Side-chain recognition of a bacterial DUF2384 protein by an antibody Fv

The target is a bacterial DUF2384 domain-containing protein, and the sequence used may represent just one domain of it. Its site is largely helical, with adjoining loops, and mixes charged, polar and aromatic side chains.

Target sequence: MFYANWTEEIIPALGNKTPRQALMTEKGRRAVIELLKTYEHDETRRVRDQGGEPSDFGFLWERLGLVRE

Starting Fv: VH: EVQLLESGGGLVQPGGSLRLSCAASGFTFSLYYMAWVRQAPGKGLEWVSRINNKGDVIHYADSVKGRFTISRDNSKNTLYLQMNSLRAEDTAVYYCAGNTKYITIFGKNIYIYAFDHWGQGTLVTVSS VL: DIQMTQSPSSLSASVGDRVTITCRASQSIILDLAWYQQKPGKAPKLLIYKASSLQTGVPSRFSGSGSGTEFSLTISGLQPDDFATYYCQQDYSDLYTFGQGTKVEIK

Residues are numbered sequentially along each chain, without an antibody numbering scheme. Fv residues carry the label VH or VL, and unlabelled residues belong to the target. All structures and outcomes here are model predictions, untested by experiment. Each variant is made from the current lead, initially the starting Fv, and compared with it.

The replacement VH T104D, in CDR-H3, is predicted to be helpful. The threonine has no steady partner, and the aspartate lies near the like-charged Glu43, which hardly explains a gain. The benefit may be indirect: VH Ile105 now meets Tyr3, VH Phe106 meets Ser55 and VH Val57 meets Asp49, although VH Phe106 leaves Leu60 and VH Tyr111 loses its hydrogen bond to Gln50. This variant becomes the current lead.

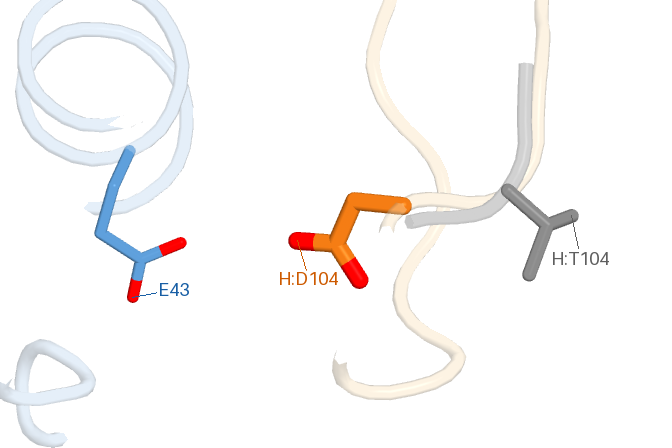
VH T104D beside Glu43, with the old side chain in gray, the new one in orange and target residues in blue. Each close-up shows one of several predicted models, with close polar atoms joined by dashes; a bond that most other predictions lack is treated as absent in the text.

With VL I30V, in CDR-L1, computed binding goes down. Valine touches the same helical residues as isoleucine, namely Glu34, Lys37 and Thr38. Being one carbon smaller, it probably covers their nonpolar portions less fully.

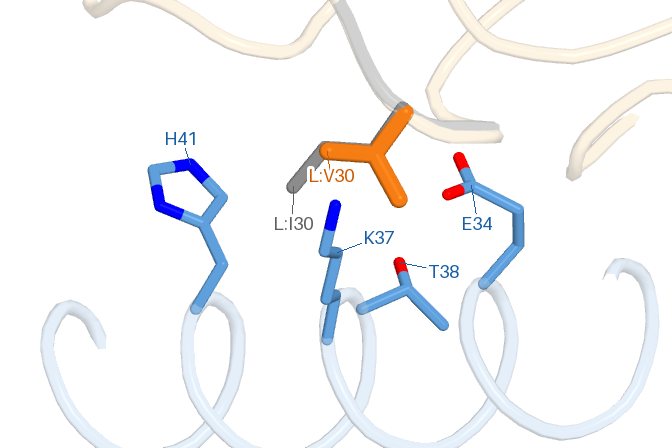
VL I30V with Glu34, Lys37, Thr38 and His41.

VL I30S, at the same position, is expected to give a much weaker binder, and the complex can no longer be modelled with confidence. Serine is smaller still and polar, so the two results together suggest a need for hydrophobic bulk. The isoleucine stays.

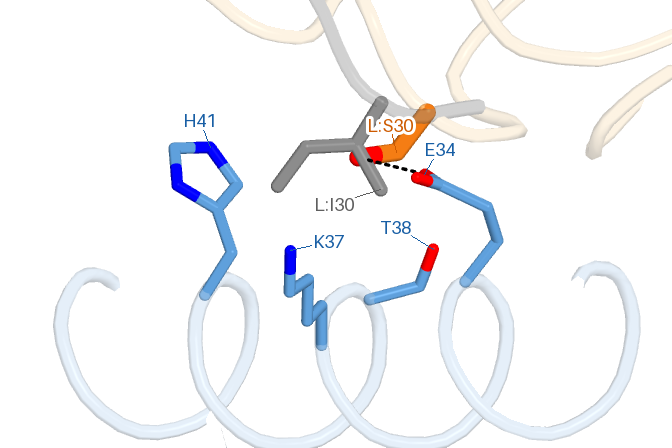
VL I30S with Glu34, Lys37, Thr38 and His41.

Next door, VL L31P is predicted to be very harmful. The leucine rests against Glu34, Leu35 and Thr38, whereas the proline variant has no reliable bound arrangement. Proline lacks leucine's reach and restricts the backbone, and either could disturb the fit of CDR-L1.

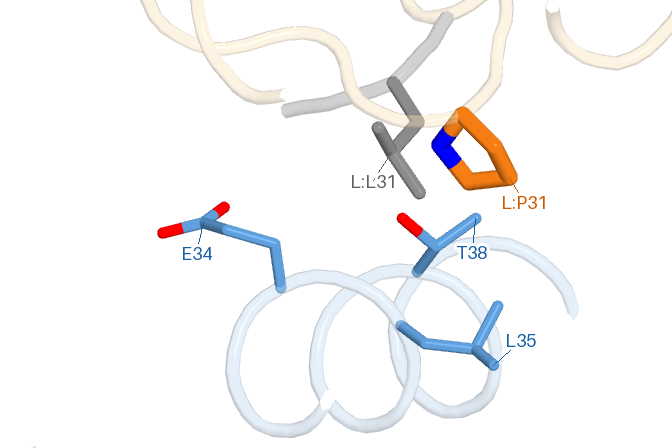
VL L31P with Glu34, Leu35 and Thr38.

VH Y113D, in CDR-H3, leaves computed binding about level. The tyrosine lies against Arg45 and hydrogen-bonds to Asp49, while the aspartate forms a salt bridge with Arg45. New hydrogen bonds join VH Asn52 to the Asp49 backbone and the backbones of VH Ile105 and Tyr3, but VH Ile110 leaves Arg46. Gains and losses appear to cancel, and the tyrosine is kept.

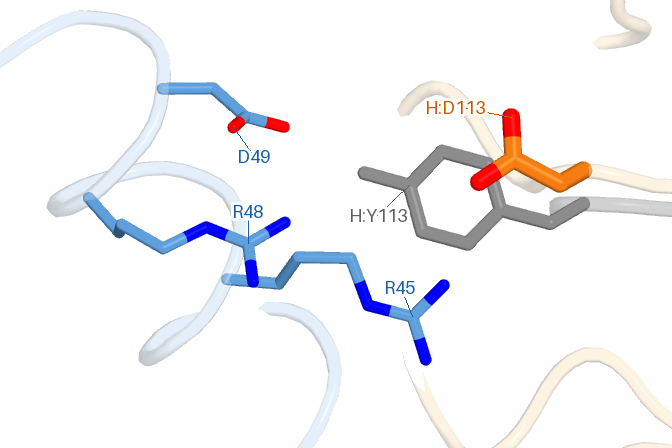
VH Y113D with Arg45, Arg48 and Asp49.

In CDR-L3, VL D94W sends computed binding sharply down. The aspartate makes a salt bridge with Arg48, and with tryptophan the Fv cannot be placed with any certainty. Either the lost charge or the added bulk could be responsible.

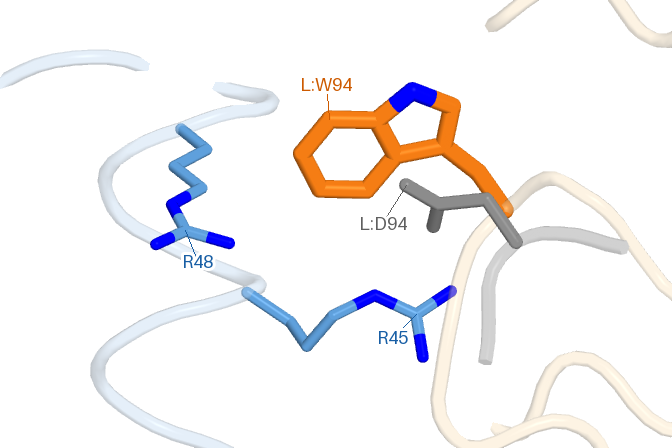
VL D94W with Arg45 and Arg48.

The variant VL D94V is also expected to be a far weaker binder, again without a dependable modelled complex. Valine is close to aspartate in size, so bulk alone is an unlikely explanation. Both replacements remove the carboxylate facing Arg48, which points to that charge pair as an anchor.

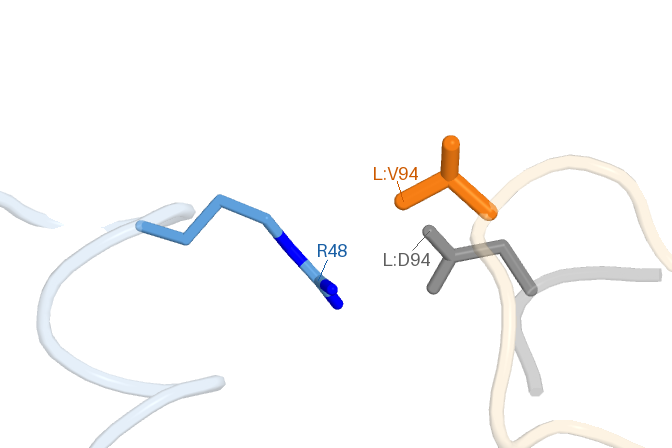
VL D94V with Arg48.

VL L31N is predicted to be strongly harmful. Asparagine keeps contact with Thr38 but gives up Glu34 and Leu35, and both VL Asp32 and VL Lys50 lose hydrogen bonds to Thr38. A new bond from VH Asn52 to the Asp49 backbone does not compensate. The polar amide seems a poor substitute for leucine on this patch.

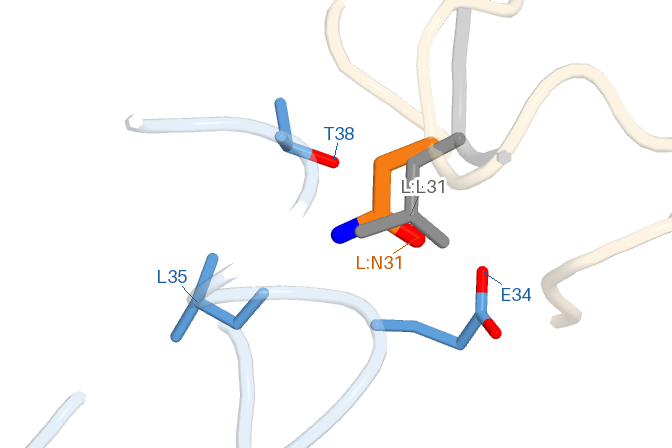
VL L31N with Glu34, Leu35 and Thr38.

Computed binding goes up with VL D32E, in CDR-L1. The aspartate hydrogen-bonds to Thr38, whereas the glutamate lies against His41 and forms a salt bridge with Arg45; both sit near the like-charged Asp42. The extra methylene plausibly brings the charge within better reach of the arginine. VL Ile30 shifts from Glu34 to His41, and Thr38 trades its hydrogen bond with VL Lys50 for one with the VL Leu31 backbone. The current lead now carries VH T104D and VL D32E.

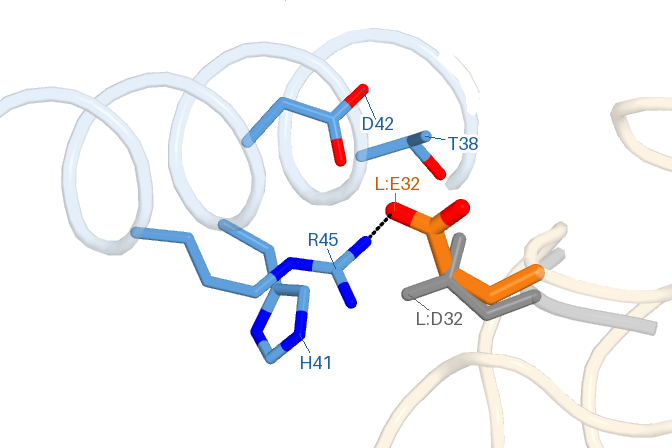
VL D32E with Thr38, His41, Asp42 and Arg45.

VL S93T, in CDR-L3, is predicted to be harmless. Neither serine nor threonine makes lasting contact with the target, so the added methyl group apparently has little to act on. The serine is retained.

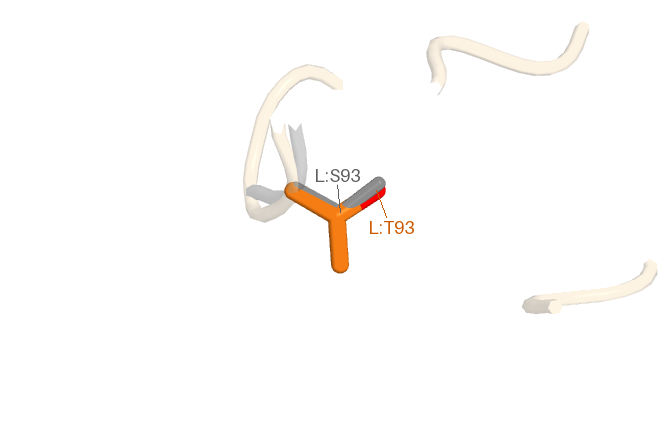
VL S93T, with no target residue close enough to be drawn.

The CDR-H2 variant VH R50A is expected to be a weaker binder. Alanine makes no steady contact and removes a positive charge near Arg48, which might seem favorable. However, VH Tyr33 and VH Val57 both lose their hold on Asp49, while VH Tyr111 gains contact with Gln50. The arginine, which pairs with Asp49 in the starting Fv, may help organize the residues around that aspartate.

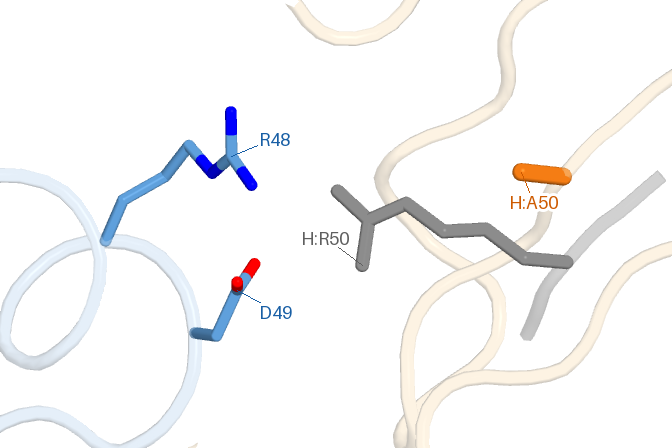
VH R50A with Arg48 and Asp49.

With VL Y92F, in CDR-L3, computed binding is essentially unchanged. Both rings lie against His41, and the hydrogen bond from the binder's backbone to that histidine persists. The hydroxyl appears dispensable, but removing it brings no advantage and the lead is unaltered.

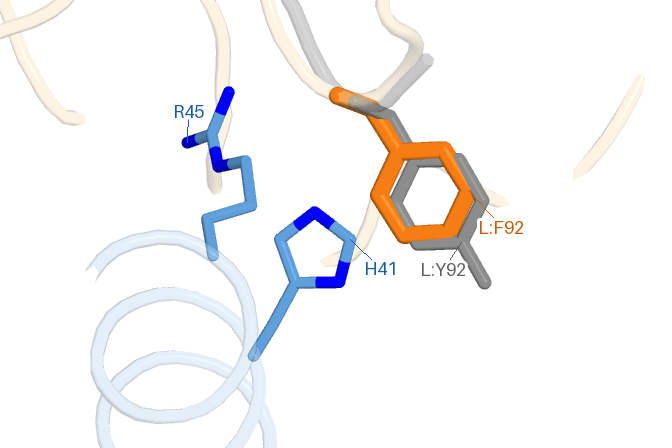
VL Y92F with His41 and Arg45.

VL S52R, in CDR-L2, is predicted to be harmful. The serine only grazes Ala13, while the arginine hydrogen-bonds to its backbone, and VH Tyr111 gains contact with Gln50. These additions do not explain the decline, though immobilizing a long, charged side chain may cost more than the bond returns.

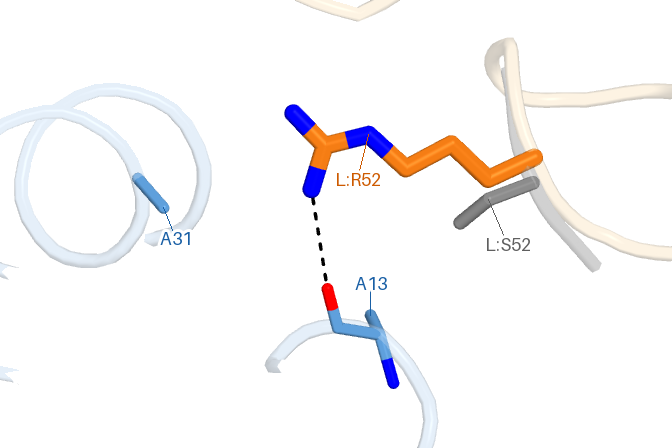
VL S52R with Ala13 and Ala31.

The replacement VH V57T, in CDR-H2, is predicted to be harmless. Valine sits against Asp49, and the similarly shaped threonine only brushes it. This contact seems to contribute little, and the valine remains.

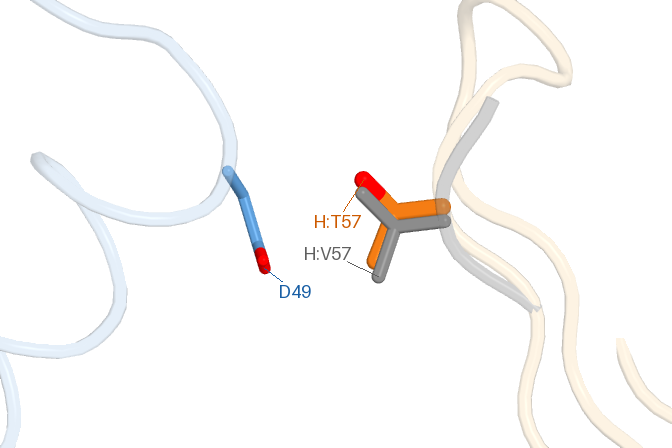
VH V57T with Asp49.

Computed binding goes down with VL Y92A. The backbone hydrogen bond to His41 survives, but the side-chain contact disappears. Since phenylalanine is tolerated here, the ring's coverage of the histidine is probably what matters.

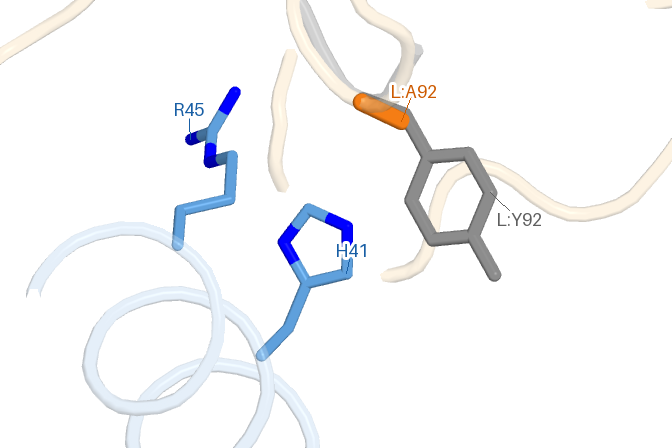
VL Y92A with His41 and Arg45.

VL L31Q is expected to make a much weaker binder. Glutamine preserves the contacts with Leu35 and Thr38, including the backbone hydrogen bond, but leaves Glu34, which gains a hydrogen bond from VL Ser67. So modest a rearrangement hardly accounts for the size of the loss. Taken with proline and asparagine, it suggests that both leucine's shape and its nonpolar character count.

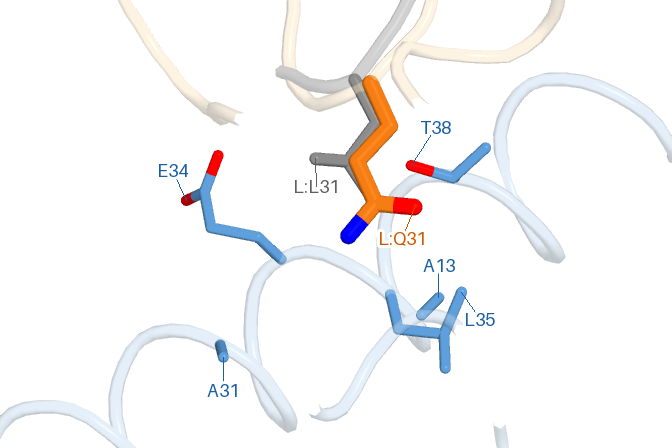
VL L31Q with Ala13, Ala31, Glu34, Leu35 and Thr38.

VL S93E is predicted to be harmful. Like serine, glutamate has no stable target partner, though VH Tyr33 loses its hydrogen bond to Asp49. The cause is unclear; unlike the tolerated threonine, glutamate adds a charge beside VL Asp94 and might unsettle the loop.

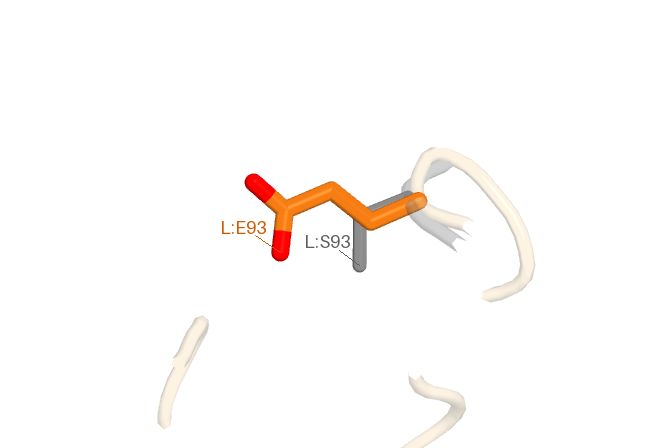
VL S93E, with no target residue close enough to be drawn.

With VH I105N, in CDR-H3, computed binding goes up. The isoleucine touches Tyr3, Trp6, Tyr39 and Phe57, whereas the asparagine has no steady contact, so the gain probably comes from a resettling of the loop. VH Asp104 leaves Glu43 to lie against Tyr3 and hydrogen-bond with it, and VH Phe106 gains Trp6 while releasing Ser55. VH Tyr102 loses a hydrogen bond to Asp42. This variant becomes the current lead.

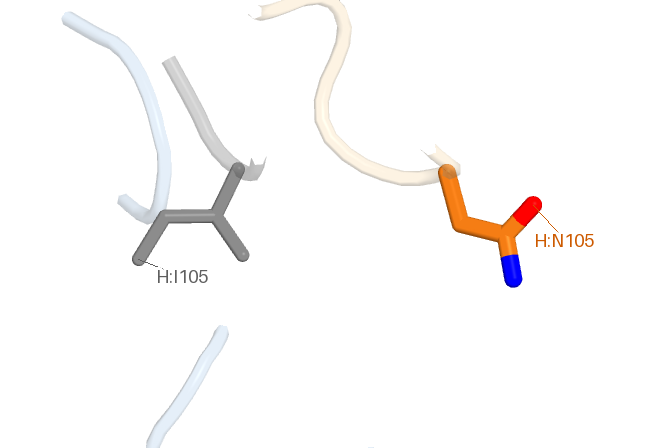
VH I105N, with the old binder laid onto the new pose and no target residue close enough to be drawn.

The best design overall combines VH T104D, VH I105N and VL D32E. It is expected to be a much stronger binder than the starting Fv, and its interface is modelled with confidence.

Final Fv: VH: EVQLLESGGGLVQPGGSLRLSCAASGFTFSLYYMAWVRQAPGKGLEWVSRINNKGDVIHYADSVKGRFTISRDNSKNTLYLQMNSLRAEDTAVYYCAGNTKYIDNFGKNIYIYAFDHWGQGTLVTVSS VL: DIQMTQSPSSLSASVGDRVTITCRASQSIILELAWYQQKPGKAPKLLIYKASSLQTGVPSRFSGSGSGTEFSLTISGLQPDDFATYYCQQDYSDLYTFGQGTKVEIK

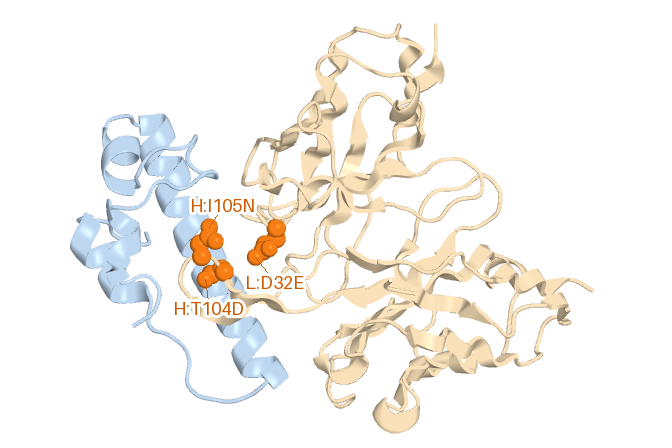
The whole final complex, with the target in pale blue, the binder in pale orange and side chains that differ from the start as orange spheres.

For this target, the predictions favor a binder that combines hydrophobic cover with well-placed charges along the helix from Glu34 to Gln50. VL Ile30 and VL Leu31 supply nonpolar bulk around Leu35, Lys37 and Thr38, and VL position 92 needs a ring, tyrosine or phenylalanine, against His41. Acidic side chains should face the arginines, with glutamate at VL position 32 for Arg45 and aspartate at VL position 94 for Arg48. VH Arg50 is worth keeping beside Asp49.

In CDR-H3, the predictions favor aspartate at VH position 104 and asparagine at 105, with VH Phe106 against Tyr3 and Trp6. That phenylalanine and the salt bridges from VH Lys108 to Glu43 and VL Lys50 to Asp42 belong to the final model, but their contributions are not tested by replacement.

The changes to avoid are smaller or polar side chains at VL positions 30 and 31, loss of the VL Asp94 charge, alanine at VL position 92 or VH position 50, and arginine at VL position 52 or glutamate at VL position 93. An added contact does not guarantee better predicted binding, so each replacement is best judged together with its effect on the surrounding loops.